The starting design is a 124-residue nanobody, modelled against a ribosomal protein eL8/eL30/eS12/Gadd45 domain-containing protein. The structures and binding effects described here all come from computation, and none has been measured.

Target sequence: MTEDLRNALEEKKVILGSKRTLKYLKLGNVKKVIISSNAPESVKKDVEHYTKLTGIELETFDGTSKQLGIFCGKPFSISALAVVSK

Starting nanobody: QVKLEESGGGSVQTGGSLRLTCAASGRTSSILWMGWFRQAPGKEREFVSGINTLYLIPGYADSVKGRFTISRDNAKNTVDLQMNSLKPEDTAIYYCAAVLSSSSESSDDFDFYWGQGTQVTVSS

Here is the predicted structure of the unmutated complex.
Amino acid sequence: MTEDLRNALEEKKVILGSKRTLKYLKLGNVKKVIISSNAPESVKKDVEHYTKLTGIELETFDGTSKQLGIFCGKPFSISALAVVSK
Amino acid sequence: QVKLEESGGGSVQTGGSLRLTCAASGRTSSILWMGWFRQAPGKEREFVSGINTLYLIPGYADSVKGRFTISRDNAKNTVDLQMNSLKPEDTAIYYCAAVLSSSSESSDDFDFYWGQGTQVTVSS
Repeated sequence: MTEDLRNALEEKKVILGSKRTLKYLKLGNVKKVIISSNAPESVKKDVEHYTKLTGIELETFDGTSKQLGIFCGKPFSISALAVVSK
Repeated sequence: QVKLEESGGGSVQTGGSLRLTCAASGRTSSILWMGWFRQAPGKEREFVSGINTLYLIPGYADSVKGRFTISRDNAKNTVDLQMNSLKPEDTAIYYCAAVLSSSSESSDDFDFYWGQGTQVTVSS
């Protein structure tokens, strides 16, 4: 899964942040959602709800929000992100 | 402790290019992330670009995507920021920053080590 996220980041097909992820889930064009292992419960519940409704794959990153931010080259925590088709 | 030293700043006209370099020394093996922030007069310091040291995955602020490219040399402990298609709004003091593995996971905030900054001026 690390390689899949790395590839999506290189292709500029990743939307970062929980608010933007939920927005794109409602608008469509989302292939997969990834959440951090310590995502806030409210974020986790919302993402689980919308991914179940839409049939979109949901994956948990093996690391904290801080570690996910660092992974994405960002100096801030990321609790959720969306991989998009285009 | 790490020490960060910036170089490559200067003045250029709109549309020009500059390359910034940040060299890290000291306990460099503990660095997880290196990158750049900038601060224009009267504005808050903002993220520009960064790169993780383990997988070399870059990140960019939306305002610089497609114009700036960050790269890292793990052997030399340097990061370069290639800045192309520069605009007057890119004028700022550019600060190198690092996050170390010793940073607390119990805090939501990142603990940054900072360089002294280098001036970039883009004239119209």

Residues are numbered sequentially along each chain, not by an antibody scheme. The nanobody sits over a target helix carrying K66, Q67, I70, F71 and C72, and over the loop that follows, G73 to S77. Binder residues W33, F37, F47, F110 and F112 gather around target P75. CDR2 lies against the end of the helix and reaches across to target T2 and R6, while CDR3 runs past target K66. Each trial mutates the baseline, meaning the best design so far.

## Trial 1: N52I

What happens when isoleucine replaces N52, a CDR2 residue that rests against target I70 and hydrogen-bonds to the backbone of I70 and F71? The calculation strongly disfavors it, and the baseline stays. The model can no longer place the binder reliably. Isoleucine has no polar group, so it probably leaves the backbone at the end of the target helix without a partner.

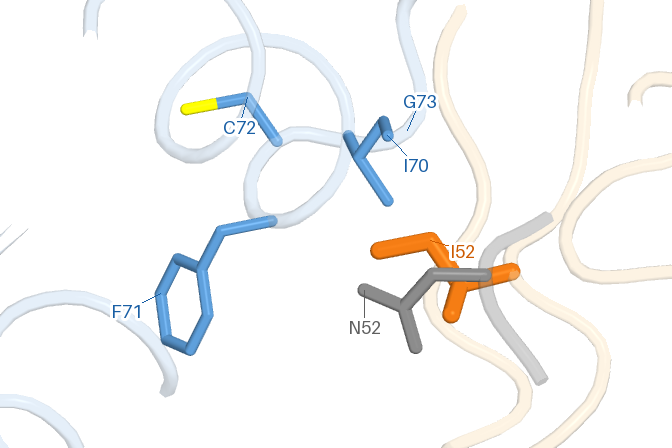
N52I beside target I70, F71, C72 and G73, with the old side chain gray, the new one orange and the target's residues blue. In every panel, a dashed line is a polar contact in that particular model; a bond that most other predictions lack is treated as absent in the text.

## Trial 2: S104G and D109S

Binder S104 and D109, both in CDR3, hydrogen-bond through their backbones to target K66. How do glycine and serine fare in their places? The pair is predicted to be harmless but no help, and is set aside. G104 loses consistent contact with the target, while S109 keeps its bond, as a main-chain interaction can when the side chain changes.

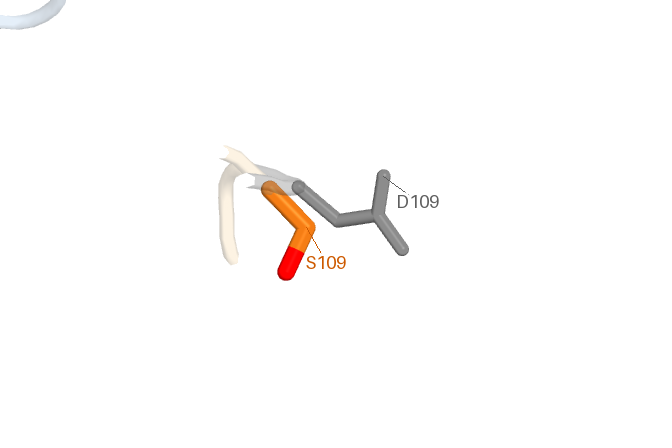
D109S, with no target residue near enough to be drawn.

## Trial 3: G50T

Can threonine stand in for G50, a CDR2 residue that just grazes target G73? By the model, this mutant is far less likely to bind, and it is dropped. No dependable pose emerges. Two glycines can approach very closely, so a branched side chain here plausibly crowds the target loop.

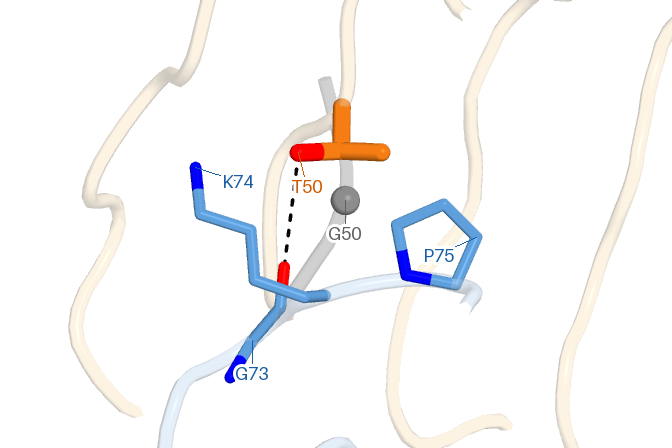
G50T with target G73, K74 and P75.

## Trial 4: S107Y

What does tyrosine do in place of CDR3's S107, whose backbone hydrogen-bonds to target K66? It is computed to be unfavorable, so serine stays. The bond disappears, and Y107 only brushes target K66 and Q67. The bulky ring may shift the loop without finding a surface to settle against.

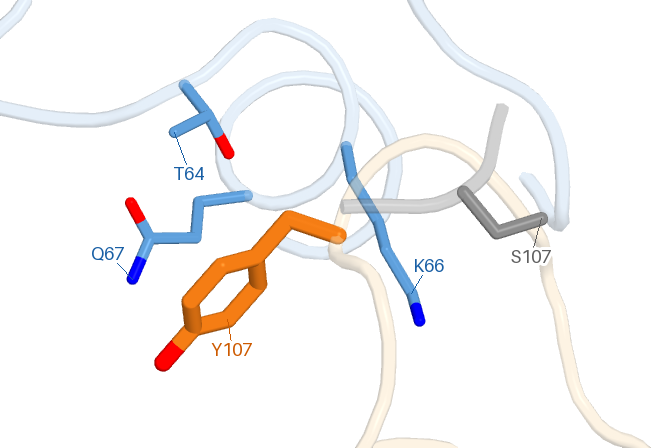
S107Y with target T64, K66 and Q67, the old binder overlaid on the new pose.

## Trial 5: D108N

Binder D108 sits in CDR3, in faint contact with target K66 and S77. Does it matter if asparagine takes over and the negative charge goes? The calculation is indifferent, and the baseline is unchanged. N108 makes the same faint contacts, which suggests that the aspartate gains little from the nearby lysine.

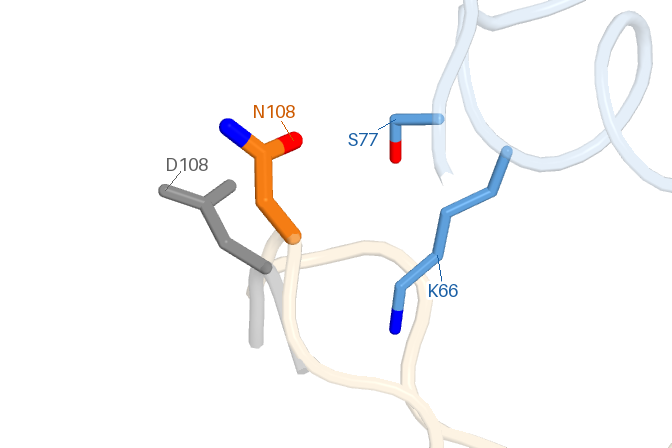
D108N with target K66 and S77.

## Trial 6: N52Q and F110Y

N52Q lengthens the binder side chain that bonds to the backbone of target I70 and F71. F110Y adds a hydroxyl to a CDR3 ring nestled among target K66, I70, P75 and F76. What do they do together? They are predicted to be very harmful, and neither is kept. The model finds no trustworthy placement for the binder. Glutamine may be too long for the bonds asparagine makes, but the two mutations cannot be separated here.

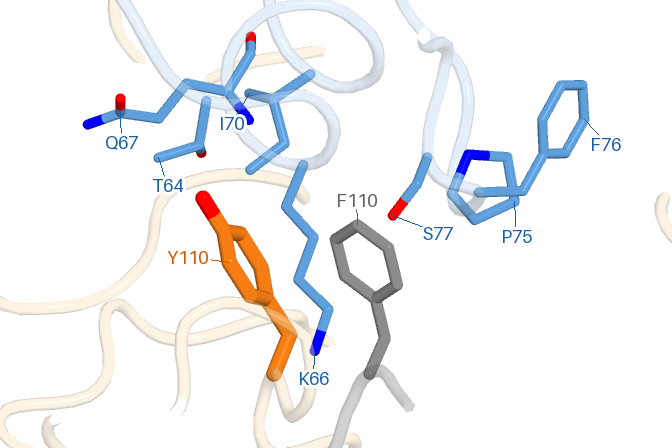
F110Y with target residues including K66, I70, P75 and F76.

## Trial 7: D109K

What if the charge is reversed at binder D109, whose backbone hydrogen-bonds to target K66? The calculation favors the lysine, and D109K enters the baseline. K109 makes the same backbone bond and adds no contact, so the contacts do not explain the gain. Simple charge pairing would not have anticipated it either, since K66 is itself positive.

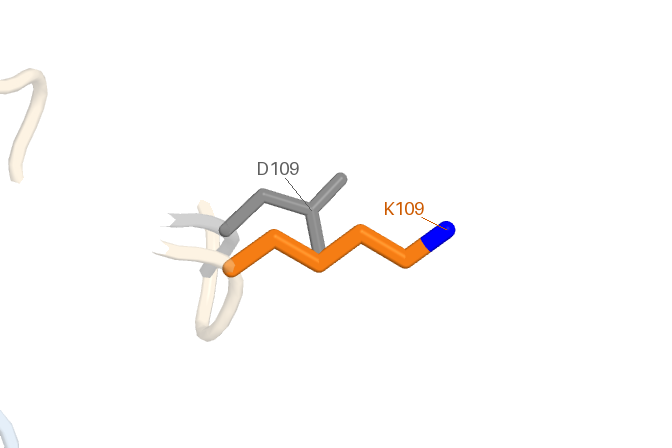
D109K, where no target residue lies close enough to appear.

## Trial 8: S104A and F110Y

How does the design respond to alanine at S104, which has a backbone bond to target K66, along with tyrosine at F110, which lies against target K66, I70, P75 and F76? The combination is computed to be highly unfavorable and is discarded.

Y110 keeps those neighbors and adds a hydrogen bond to the K66 backbone, while A104 is left only skimming K66. Elsewhere, binder S103 gains a backbone bond to K66, and binder E105 loses its bond to target T64. Burying a hydroxyl may cost more than its new bond returns, though S104A could also contribute.

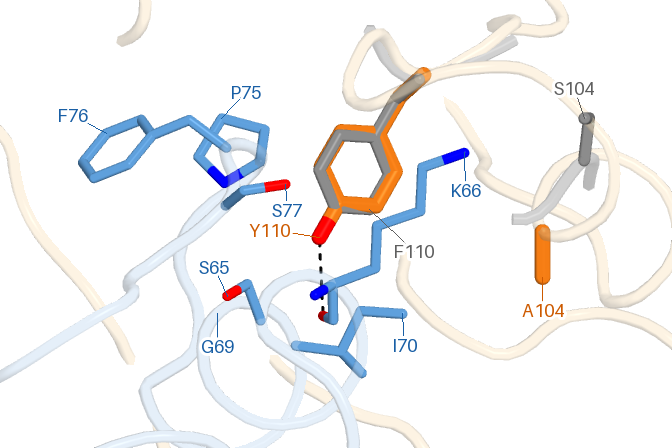
F110Y and S104A with target residues including K66, I70, P75 and F76.

## Trial 9: V99I

Binder V99, at the base of CDR3, leans against target I70. What comes of adding one carbon to make isoleucine? The mutant is more likely to bind, by the model, and becomes the baseline. I99 now meets target P75 instead of I70, and the gain comes despite the loss of the bond from binder E105 to target T64. The longer side chain probably fills out the hydrophobic cluster around the proline.

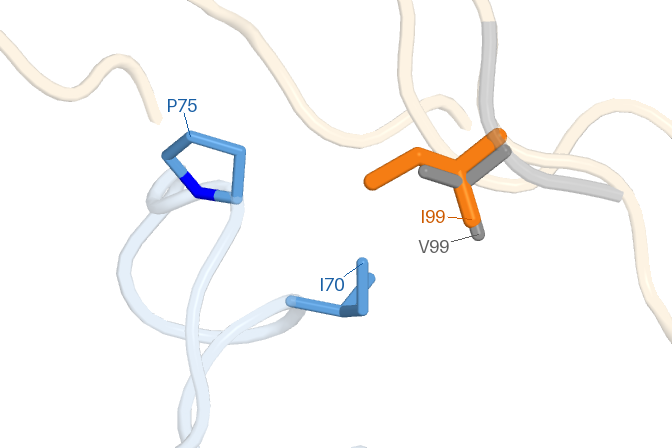
V99I with target I70 and P75.

## Trial 10: Y55F and F110Y

In this baseline, CDR2's Y55 contacts target T2 and F71 and has a backbone bond to R6, while F110 still lies among target K66, I70, P75 and F76. What if the first loses a hydroxyl and the second gains one? The pair is heavily disfavored by the calculation and goes no further.

F55 keeps T2 and F71 but loses the R6 bond. Y110 retains its neighbors and bonds to the backbone of K66, F76 and S77. Either mutation could be responsible, but extra hydrogen bonds evidently do not guarantee a better prediction.

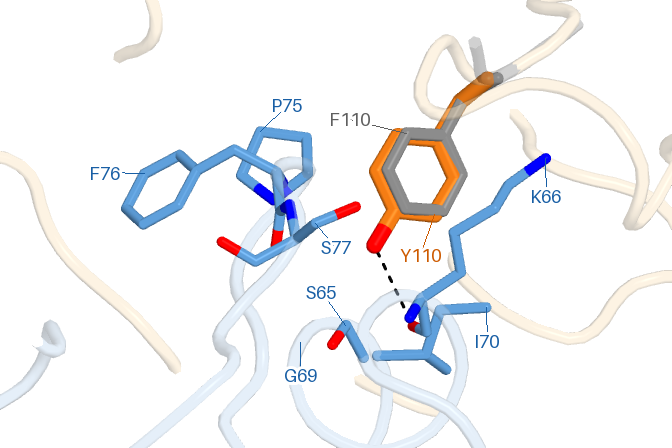
F110Y with target residues including K66, I70, P75, F76 and S77.

## Trial 11: N52I with K109 and I99

Binder N52 still touches target I70 and bonds to the backbone of I70 and F71. How does N52I fare now that CDR3 has changed? It is again predicted to be severely harmful, and asparagine stays. As before, the binder's position is uncertain. The CDR3 mutations apparently cannot make up for those polar contacts.

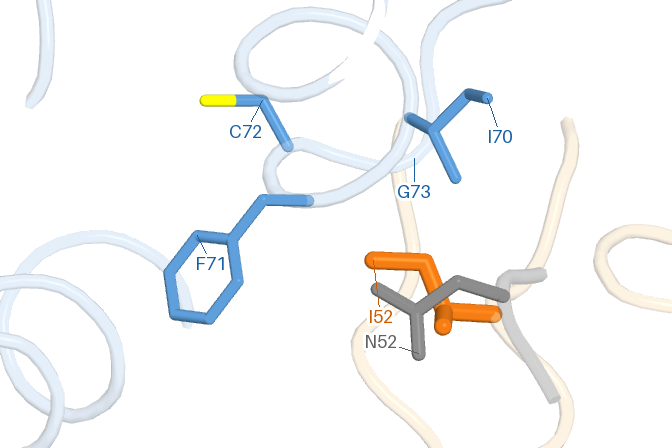
N52I with target I70, F71, C72 and G73.

## Trial 12: S107Q and F110Y

What follows when glutamine replaces S107, with its backbone bond to target K66, and tyrosine replaces F110, with its contacts to target K66, I70, P75 and F76? By the model, the design is less likely to bind, and the baseline holds.

Q107 preserves its bond, Y110 adds bonds to the backbone of K66 and F76, and binder E105 regains target T64. The contacts alone do not account for the decline. F110Y is never tested by itself, but all four designs containing it fall behind, which points to a site that prefers a nonpolar ring.

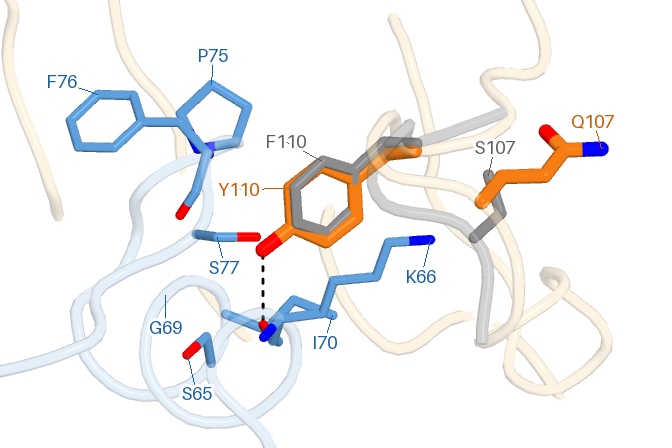
F110Y and S107Q with target residues including K66, I70, P75 and F76.

## Trial 13: I57M and E105Q

CDR2's I57 sits against target R6, F71 and C72, and CDR3's E105 now only grazes target T64 and K66. What changes with methionine and glutamine in their places? The pair is computed to be about neutral and is not carried forward.

M57 gives up F71 but reaches target L9 and E10, and Q105 just brushes K66. Binder Y55 also settles against R6, and binder D108 gains a backbone bond to target S77. These gains and losses may simply offset one another.

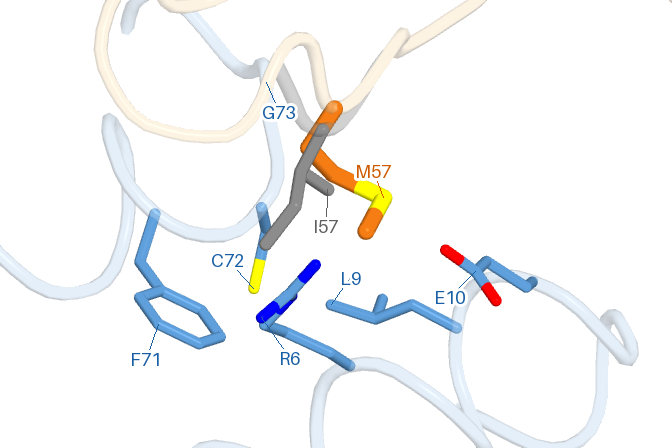
I57M with target residues including R6, L9, E10, F71 and C72.

## Trial 14: L32V and S104F

CDR1's L32 contacts target I70, while S104 by now makes only slight contact with target K66. What about a smaller valine at the first and a larger phenylalanine at the second? Together they are predicted to be helpful, and both join the baseline.

V32 keeps I70, F104 lies across target K66, Q67 and I70, and binder S103 gains a backbone bond to K66. A ring covering isoleucine and the hydrocarbon stretches of lysine and glutamine is an appealing explanation, although neither mutation is tested alone.

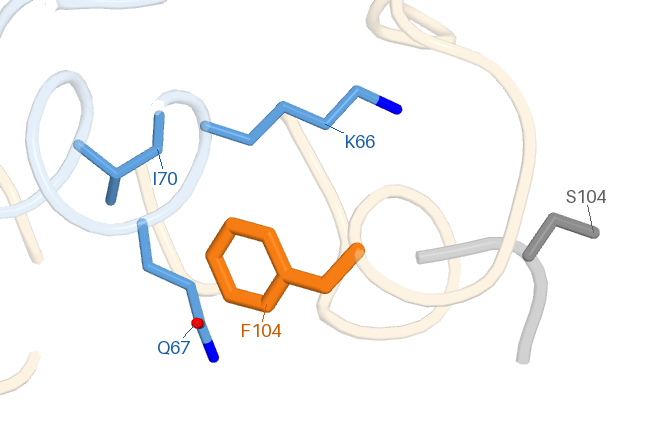
S104F with target K66, Q67 and I70, the old binder overlaid on the new pose.

## Trial 15: Y55W and D108K

Binder Y55 touches target T2 and F71 and has a backbone bond to R6, while binder D108 skims target K66. How do tryptophan and lysine compare with them? The design is about as likely to bind, by the model, so the baseline remains. W55 keeps F71 and R6 but loses T2. K108 gains a backbone bond to K66 as binder K109 loses its own, which looks like an even trade.

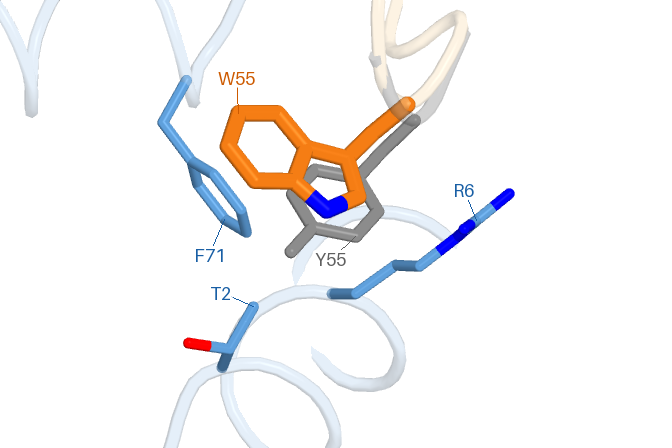
Y55W with target T2, R6 and F71.

## Trial 16: D111N

CDR3's D111 makes no consistent contact with the target. Does asparagine change anything? It is predicted to be harmless, with no benefit, and is not adopted. N111 likewise stays clear of the target, so this charge probably matters little to the interface.

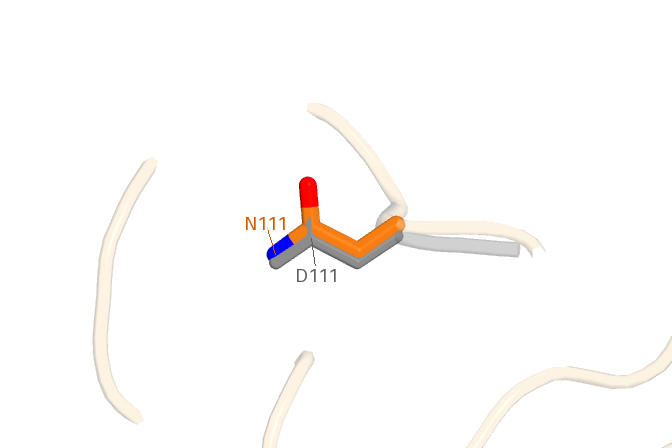
D111N, with no target residue close enough to be shown.

## What this target wants from a binder

The best design comes from trial 14 and carries L32V, V99I, S104F and D109K. The calculation strongly favors it over the start and models its interface with confidence.

Final nanobody: QVKLEESGGGSVQTGGSLRLTCAASGRTSSIVWMGWFRQAPGKEREFVSGINTLYLIPGYADSVKGRFTISRDNAKNTVDLQMNSLKPEDTAIYYCAAILSSSFESSDKFDFYWGQGTQVTVSS

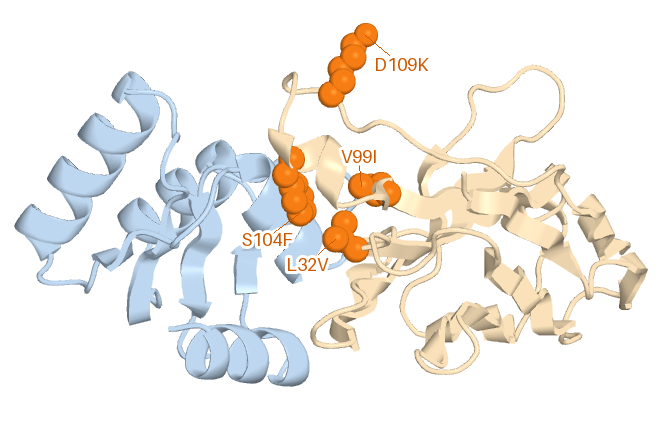
The whole final complex, with the target pale blue, the binder pale orange and the side chains that differ from the start as orange spheres.

The predictions favor hydrophobic cover for target I70 and P75. Binder W33, F37, F47, I99, F110 and F112 surround the proline, with isoleucine preferred to valine at 99. V32 and F104, favored as a pair, help cover I70. Alongside them, an aromatic residue at 55 and an aliphatic one at 57 meet the surface around target F71 and R6.

The target's exposed backbone appears to need well-placed polar partners: binder N52 for I70 and F71, and W33 for G73. Target K66 is met by the CDR3 main chain, with lysine favored at binder position 109 for reasons the contacts leave open. Removing the charge at 108 or 111 makes little predicted difference.

The predictions argue for keeping N52 and G50, and for avoiding isoleucine at 52, threonine at 50 and tyrosine at 107. Less directly, they warn against glutamine at 52 and tyrosine at 110, where designs fall behind even when the hydroxyl finds new hydrogen bonds.